Designing an antibody against a bacterial DUF503 protein

How do you grip a surface that mixes greasy side chains, charges of both signs and exposed strand backbone? Covering a polar group strips away its water, so a binder has to offer something in return while still matching the shape of the site. That is the problem posed by our target, a bacterial DUF503 domain-containing protein. The binder is an antibody Fv. All structures and binding effects here are computed, not measured.

Target sequence: MVIGALLVDIHLPESCSLKAKRQHLRRLKDRLRNKLNVSIAEVGNNQLWQRTTVGICMIANEKRFVNQVLSKAVKQISEENGIVILDYSMEFF

Starting design: VH: QVQLVQSGAEVKKPGASVKVSCKAFGYTFTEHVIHWVRQAPGQGLEWVGWILPGNGKKRYAQKFQGRVTMTRDTSISTAYMELSRLRSDDTAVYYCARGKGLALEYMLSWGQGTMVTVSS VL: DIQMTQSPSSVSASVGDRVTIACQASQYISKFLNWYQQRPGKAPQLLIYKASTLQSGVPSRFSGSGSGTDFTLTINSLQPEDFATYYCQQGYDDLLTFGGGTKLEIK

A model of the two together, with the target as the first chain:
Amino acid sequence: MVIGALLVDIHLPESCSLKAKRQHLRRLKDRLRNKLNVSIAEVGNNQLWQRTTVGICMIANEKRFVNQVLSKAVKQISEENGIVILDYSMEFF
Amino acid sequence: QVQLVQSGAEVKKPGASVKVSCKAFGYTFTEHVIHWVRQAPGQGLEWVGWILPGNGKKRYAQKFQGRVTMTRDTSISTAYMELSRLRSDDTAVYYCARGKGLALEYMLSWGQGTMVTVSS
Amino acid sequence: DIQMTQSPSSVSASVGDRVTIACQASQYISKFLNWYQQRPGKAPQLLIYKASTLQSGVPSRFSGSGSGTDFTLTINSLQPEDFATYYCQQGYDDLLTFGGGTKLEIK
């Protein structure tokens, strides 16, 4: 059993309010859950209009498969209009 | 093992354009951001912009907006930076650099640099 | 744009000395501050990222500290190979900027 955890530091340069940020992130989280079998939540910078840290995790039998799924999540986030990735990290348990 | 190999030195006249190439080896080209950074002789580092090779998404420093174009050819794992309407203060070494995956925060692997000289 | 100011612009020191280089951001950048070393005639190399984390292979005599707007690079027990120029760089937004550099000359 392998548990993968992904933290993503995100910049939303065009976000003009907490409401606008939350709406954008809701759509992003829904798209990721729809395409990938992952759990996803905001885990930091919740009070900032243009920053968030998103946590993503999953469980599977093989580290390679967990890495592939979490890497797809990073790619999908990087392709999202109106956001950019500043940094991210993956850990496996 | 990771290596970025840049095209050779260029000498150009004012008003011309230059296109510098950066060929990637030892990693999956579309999985890492490419930055371009320049350094005039005896001067500091100046960030020019970034490109995400997988989808072509890019941003340029405001100073270069309208004169720089960043492109890539994923079939040959090569990034390009083109700078137009050259002037003498564009004389610099131009570097490409690879980021940590798709993250933009910092640069890990650097090319050897390409000297571009603009003189009349 | 976020402006980065380094001081001093140059420093001369002896082998074995402790050297401190400062970097200041024009606005809050959290810990998104990175340090690069550039030896003469070479491409820059990442030294420290996220203010204080050493890149793999970097000797432990290098350290970084700071958060917000004020950051410091420290070299303990200076070695001859540390002769280089050091640059700070912010990665807080997607328009990256470098400091002006600090040239370290070894006596």
């Amino acid at each position: 059993m392998v548990i993968g955890a992904l933290l993503v530091d995100i910049h939303l340069p065009e976000s003009c309010s907490l409401k606008a940020k939350r709406q954008h992130l809701r759509r992003l989280k829904d798209r990721l859950r729809n395409k990938l079998n992952v759990s996803i939540a905001e885990v930091g910078n919740n009070q900032l209009w243009q920053r968030t840290t998103v946590g993503i995790c999953m469980i599977a039998n093989e580290k390679r498969f967990v890495n592939q799924v979490l890497s797809k999540a990073v790619k999908q986030i990087s392709e999202e209009n109106g956001i950019v990735i500043l940094d991210y990290s993956m850990e496996f348990f | 093992q990771v290596q970025l190999v840049q095209s050779g030195a260029e000498v150009k006249k004012p008003g011309a354009s230059v296109k510098v190439s950066c060929k990637a080896f030892g990693y999956t080209f579309t999985e890492h951001v490419i930055h371009w950074v320049r350094q005039a002789p005896g001067q500091g580092l100046e960030w020019v912009g970034w490109i995400l090779p997988g989808n072509g998404k890019k941003r340029y420093a405001q100073k270069f907006q309208g004169r720089v174009t960043m492109t890539r050819d994923t079939s040959i794992s090569t990034a390009y930076m083109e700078l137009s309407r050259l002037r003498s203060d564009d004389t610099a070494v131009y570097y490409c650099a690879r980021g940590k995956g798709l993250a933009l925060e910092y640069m890990l692997s650097w090319g050897q640099g390409t000297m571009v000289t603009v003189s009349s | 744009d976020i402006q980065m100011t380094q001081s001093p612009s140059s420093v001369s020191a002896s082998v074995g000395d402790r050297v401190t280089i400062a970097c200041q951001a024009s606005q809050y950048i959290s810990k998104f501050l990175n340090w690069y070393q550039q030896r003469p005639g070479k491409a820059p190399q990442l030294l420290i990222y996220k203010a204080s984390t050493l890149q793999s292979g970097v000797p432990s005599r290098f350290s970084g500290s700071g958060s917000g707007t004020d950051f410091t690079l420290t070299i303990n027990s200076l070695q001859p190979e540390d002769f280089a120029t050091y640059y700070c760089q912010q990665g807080y937004d997607d328009l990256l900027t470098f400091g002006g550099g600090t040239k370290l000359e070894i006596k």

The prefixes H: and L: mark the antibody's heavy and light chains, each numbered sequentially, and unprefixed residues belong to the target. In the starting model, CDR-H3 makes backbone hydrogen bonds with the target strand running from V84 to Y88, while the light chain reaches D9, H11 and R51. Each round tests a mutation on the baseline, the best design so far.

Round 1 starts in CDR-L3, where L:Y92 rests against R51 and hydrogen-bonds to it through its own backbone. How does L:Y92F affect binding?

Prediction: Negligibly, most likely. Phenylalanine keeps both contacts, suggesting that the hydroxyl is dispensable. The baseline stays.

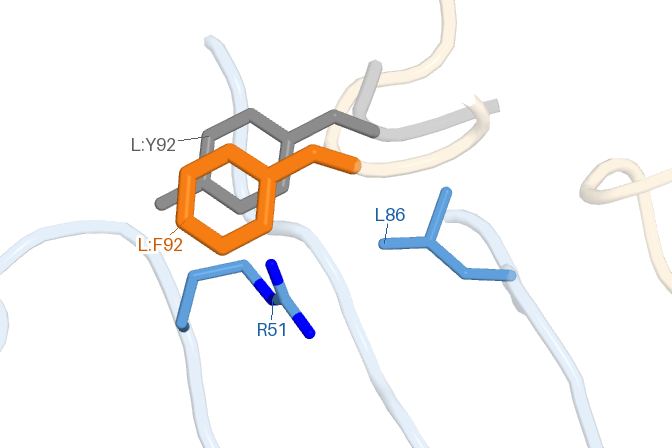
L:Y92F near R51 and L86, with the old side chain gray, the new one orange and target residues blue. Here and below, any dashes link polar atoms that lie close in one sampled model; some don't hold up in repeat predictions, and the text doesn't count them.

Round 2 moves to CDR-H3, where little H:A103 sits against D87 and Y88. Is the H:A103K variant a poorer binder than the baseline?

Prediction: Yes, a poorer binder. The complex cannot be modelled reliably. Lysine could in principle pair with D87, but there may be no room for it. Alanine stays.

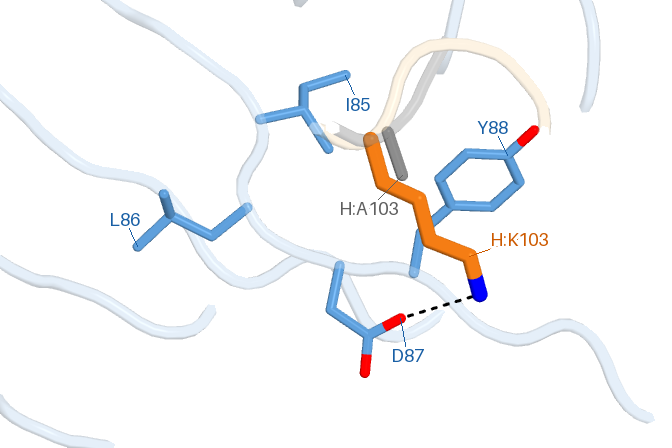
H:A103K beside I85, L86, D87 and Y88.

Round 3 replaces the same alanine, against D87 and Y88, with a branched hydrophobic residue. Is H:A103I likely to hurt the interaction?

Prediction: Yes, it likely hurts. Again no dependable pose emerges, and alanine stays. With both a charged and a greasy replacement losing ground, size is the probable obstacle.

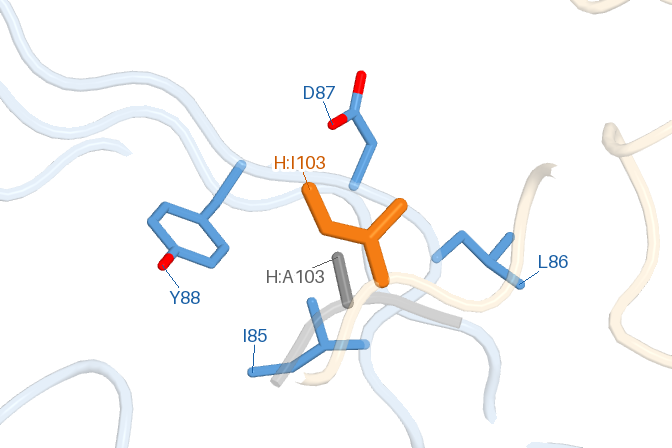
H:A103I beside I85, L86, D87 and Y88.

Round 4 takes the charge off L:D93, a CDR-L3 residue touching H11. Is L:D93N likely to harm binding?

Prediction: No, it is likely beneficial, and it joins the baseline. Asparagine touches H11 just as aspartate does, so the contacts do not explain the gain. A neutral amide may simply cost less to pull away from water.

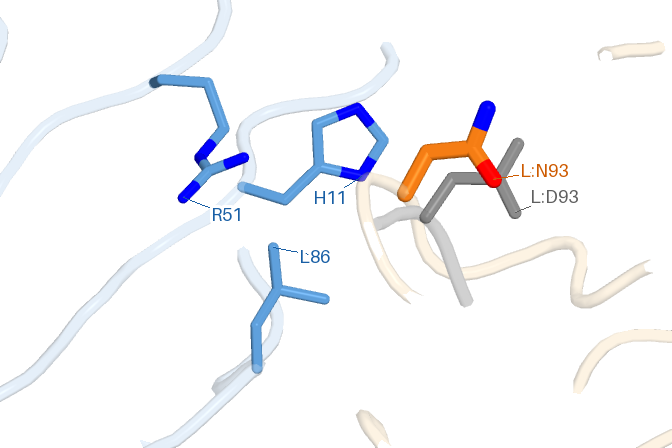
L:D93N with H11, R51 and L86.

Round 5 reverses the charge of neighboring L:D94, which lies against H11 and V84. Does the antibody bind better with L:D94R?

Prediction: No, far worse, so aspartate remains. There is no trustworthy structure to show why, though a positive charge may be unwelcome beside this histidine and valine.

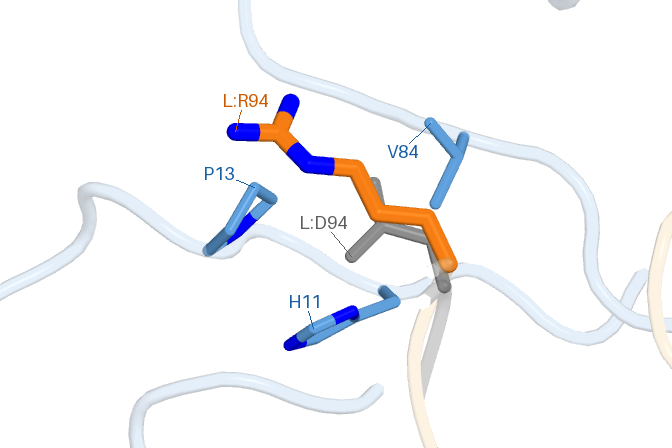
L:D94R with H11, P13 and V84.

Round 6 turns to CDR-L1, where the ring of L:F32 leans on R51. Does L:F32D bring stronger binding than the baseline?

Prediction: Yes, stronger binding is expected, and the mutation is carried forward. The aspartate forms a salt bridge with R51. This charged patch plausibly prefers a polar partner to a purely hydrocarbon ring.

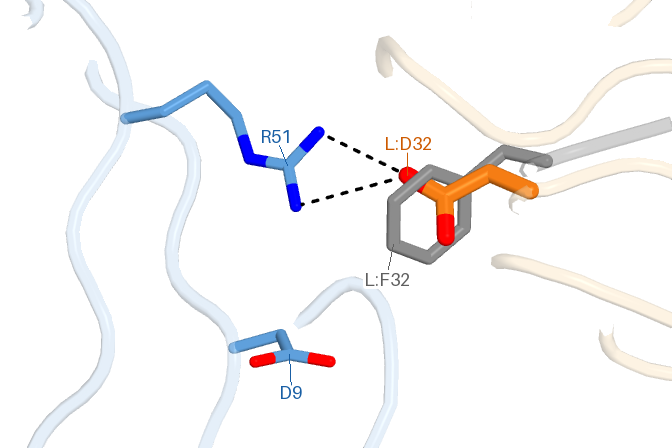
L:F32D with D9 and R51.

Round 7 puts a large ring on H:G101, a CDR-H3 residue that only grazes Y88. What is the impact of H:G101W on binding?

Prediction: Negligible, most likely. Tryptophan spreads over S71, V74, K75 and Y88. Elsewhere, H:E31 gains a salt bridge to K75, H:K100 settles against Y88, and L:D94 hydrogen-bonds to H11. Losing glycine's backbone freedom might offset all this, but the contacts alone cannot explain the tie. Glycine stays.

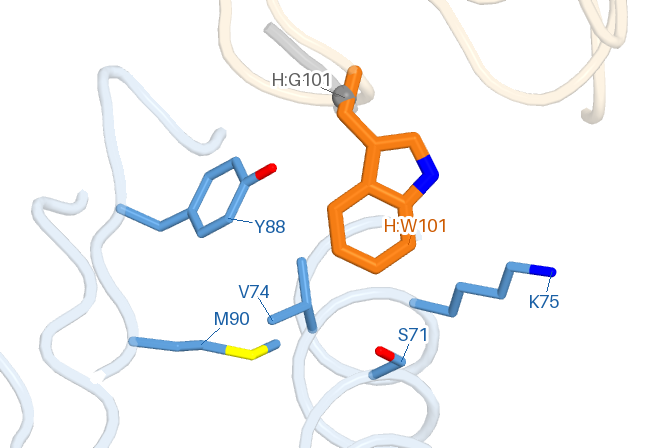
H:G101W with S71, V74, K75, Y88 and M90.

Round 8 concerns H:Y106, also in CDR-H3, which makes only glancing contact with D87. Is the H:Y106R variant a poorer binder than the baseline?

Prediction: No, it is a far better binder and becomes the baseline. Arginine makes a salt bridge with D87, and L:D94 picks up a hydrogen bond to H11. D87 already pairs with H:K100 and L:K50, but it also has the acidic H:E105 close by. Another positive charge probably helps balance that cluster.

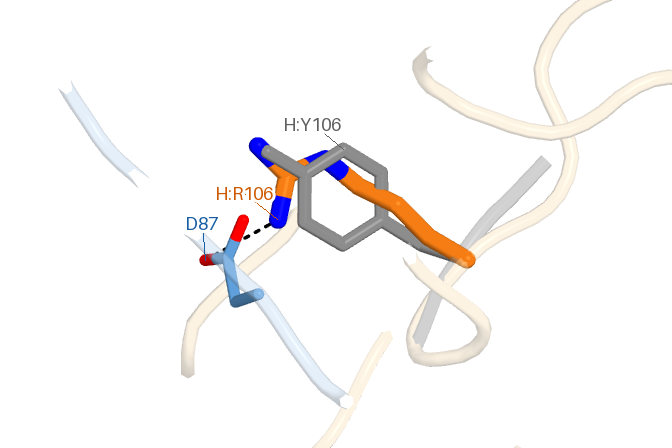
H:Y106R beside D87.

Round 9 changes H:E105 itself. It rests on L86 and shares a backbone hydrogen bond with it, while holding its negative charge near D87. Would H:E105W hurt the interaction?

Prediction: Yes, it likely would. Tryptophan keeps the L86 contacts and presses against D87, but H:K100 and L:K50 both lose their salt bridges to that aspartate. Disturbing those pairs seems to cost more than removing the repulsion saves. Glutamate is retained.

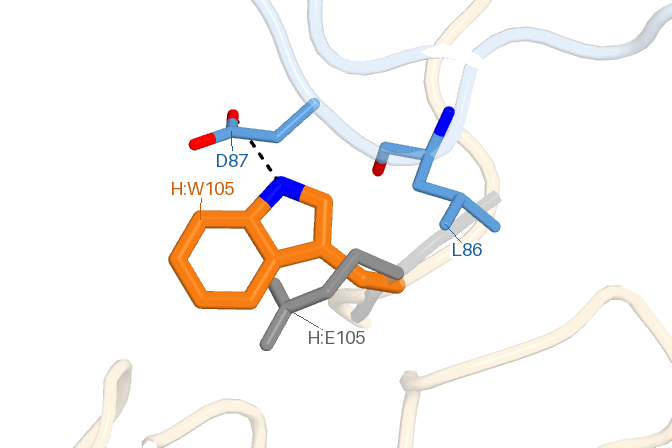
H:E105W with L86 and D87.

Round 10 looks next door at H:L104, which touches V84 and pairs its backbone with those of I85 and L86. Is H:L104T likely to be harmful?

Prediction: No, likely neutral. Threonine preserves these contacts and adds a hydrogen bond to the I85 backbone. H:R59 now meets P13, while L:D94 loses its backbone bond to H11. Backbone pairing may matter more here than the choice between these side chains. Leucine stays.

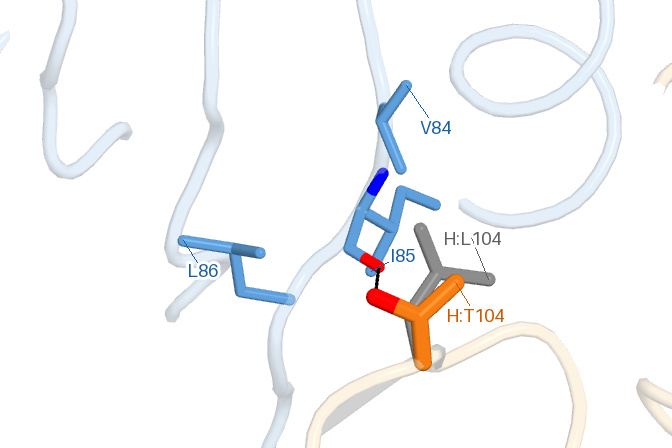
H:L104T along V84, I85 and L86.

Round 11 returns to L:D94, which now hydrogen-bonds to H11 through both side chain and backbone and lies against H11 and V84. Does the antibody bind better with L:D94W?

Prediction: No, about the same, and the baseline holds. Tryptophan keeps the backbone bond and covers H11, P13 and V84, apparently trading a hydrogen bond for packing. Since bulk is tolerated, arginine's trouble here more likely comes from its charge.

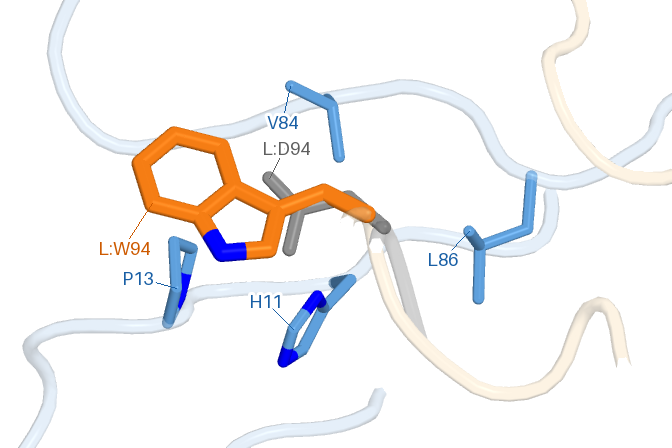
L:D94W with H11, P13, V84 and L86.

Round 12 visits CDR-L2, where L:K50 lies against D87 and forms salt bridges with both D9 and D87. Does L:K50Y bring stronger binding?

Prediction: No, binding weakens sharply, and lysine stays. The variant has no reliable placement on the target. Tyrosine cannot supply the positive charge that two nearby carboxylates probably need.

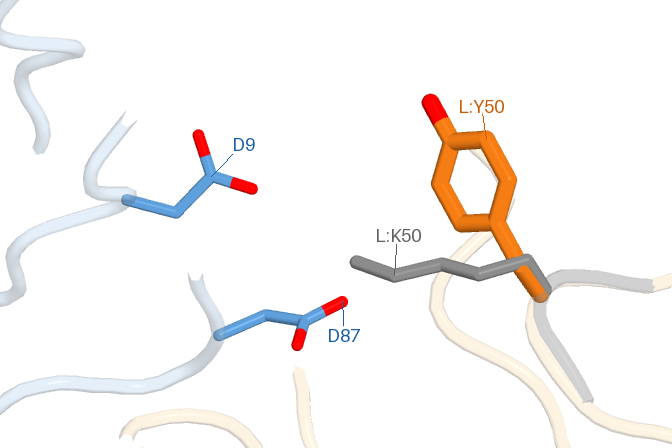
L:K50Y overlaid on the baseline pose, with D9 and D87.

Round 13 enlarges L:Y92, still resting on R51 and bonded to it through the backbone. How does L:Y92W affect binding?

Prediction: Very little, most likely. Tryptophan holds both contacts and also reaches L48, to no evident benefit. All three aromatic residues appear to do the same job, and tyrosine remains.

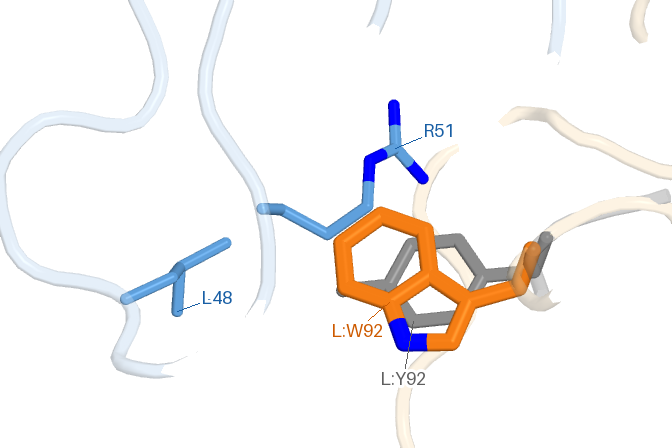
L:Y92W with L48 and R51.

Round 14 revisits L:D32, the salt-bridge partner of R51. Is the L:D32Q variant a poorer binder than the baseline?

Prediction: No, an equivalent binder. Glutamine gives up the bridge and hydrogen-bonds to D9, which loses its own bridge to L:K50. A negative charge therefore seems optional here, although the baseline keeps it.

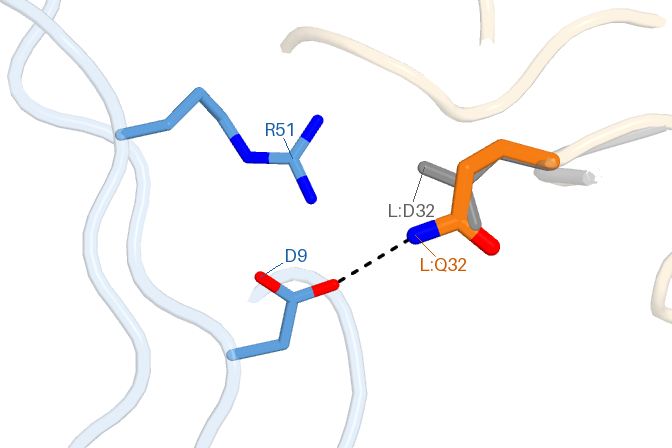
L:D32Q with D9 and R51.

Round 15 adds a ring to L:G91 in CDR-L3, which just brushes L86. Is L:G91F likely to hurt the interaction?

Prediction: Yes, it likely hurts. Phenylalanine still hardly reaches L86, and H:E105 shifts its packing from L86 to D87. The ring may crowd CDR-H3, nudging one acid toward another. Glycine is kept.

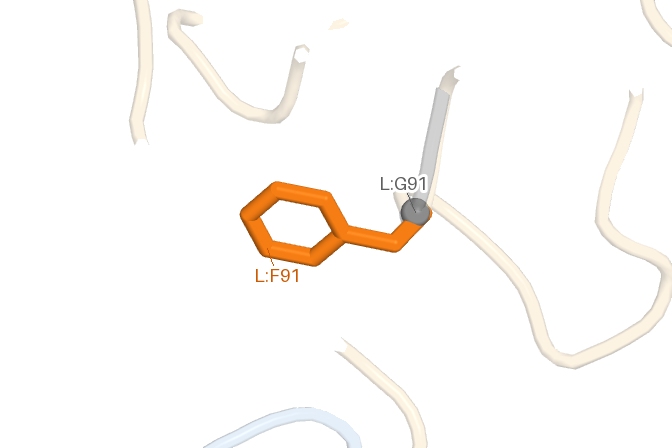
L:G91F, with no target residue close enough to be drawn.

Round 16 swaps L:D32, still paired with R51, for a polar aromatic. Is L:D32Y likely to harm binding?

Prediction: No, likely neutral, so aspartate stays. Tyrosine hydrogen-bonds to D9 and lies against D9 and L86, while L:D94 loses a hydrogen bond to H11. Aspartate, glutamine and tyrosine each find a polar partner, which may be what the original phenylalanine lacks.

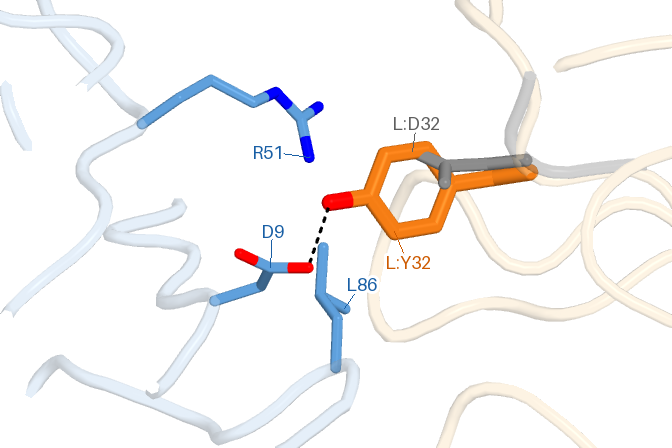
L:D32Y with D9, R51 and L86.

The best design overall is H:Y106R/L:F32D/L:D93N. Its interface is modelled with confidence, and it is predicted to bind far better than the start.

Final design: VH: QVQLVQSGAEVKKPGASVKVSCKAFGYTFTEHVIHWVRQAPGQGLEWVGWILPGNGKKRYAQKFQGRVTMTRDTSISTAYMELSRLRSDDTAVYYCARGKGLALERMLSWGQGTMVTVSS VL: DIQMTQSPSSVSASVGDRVTIACQASQYISKDLNWYQQRPGKAPQLLIYKASTLQSGVPSRFSGSGSGTDFTLTINSLQPEDFATYYCQQGYNDLLTFGGGTKLEIK

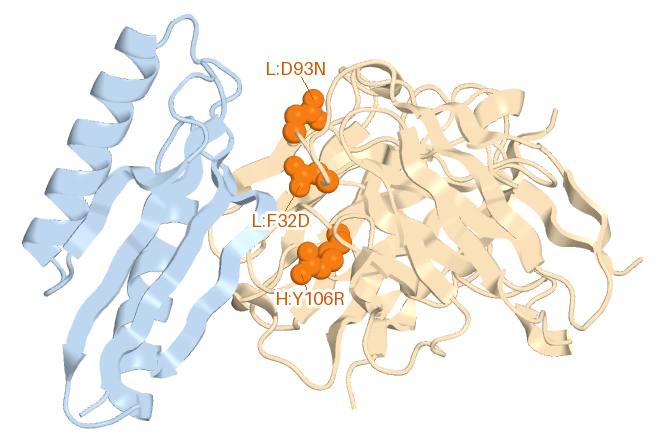
The final complex, with the target pale blue, the binder pale orange and the side chains of H:Y106R/L:F32D/L:D93N as orange spheres.

So what does this target want? The predictions favor a CDR-H3 that pairs with the I85 and L86 backbone through H:L104 and H:E105, backed by positive charge around D87. H:K100, H:R106 and L:K50 supply that charge, with L:K50 also serving D9. Around this core, H:L102 meets the target's helix, H:W50 covers V84, and H:K57 bonds to the backbone of S78, E80 and I83, though none of these three is varied here.

On the light chain, the predictions favor a side chain capable of hydrogen bonding at L:32, an aromatic at L:92, asparagine over aspartate at L:93, and aspartate or tryptophan at L:94. They argue against bulk at H:103 and L:91, arginine at L:94, and aromatics at H:105 or L:50 that cost D87 its lysine partners. Extra contact area alone brings no predicted gain, so look first at whether the target's polar groups have suitable partners.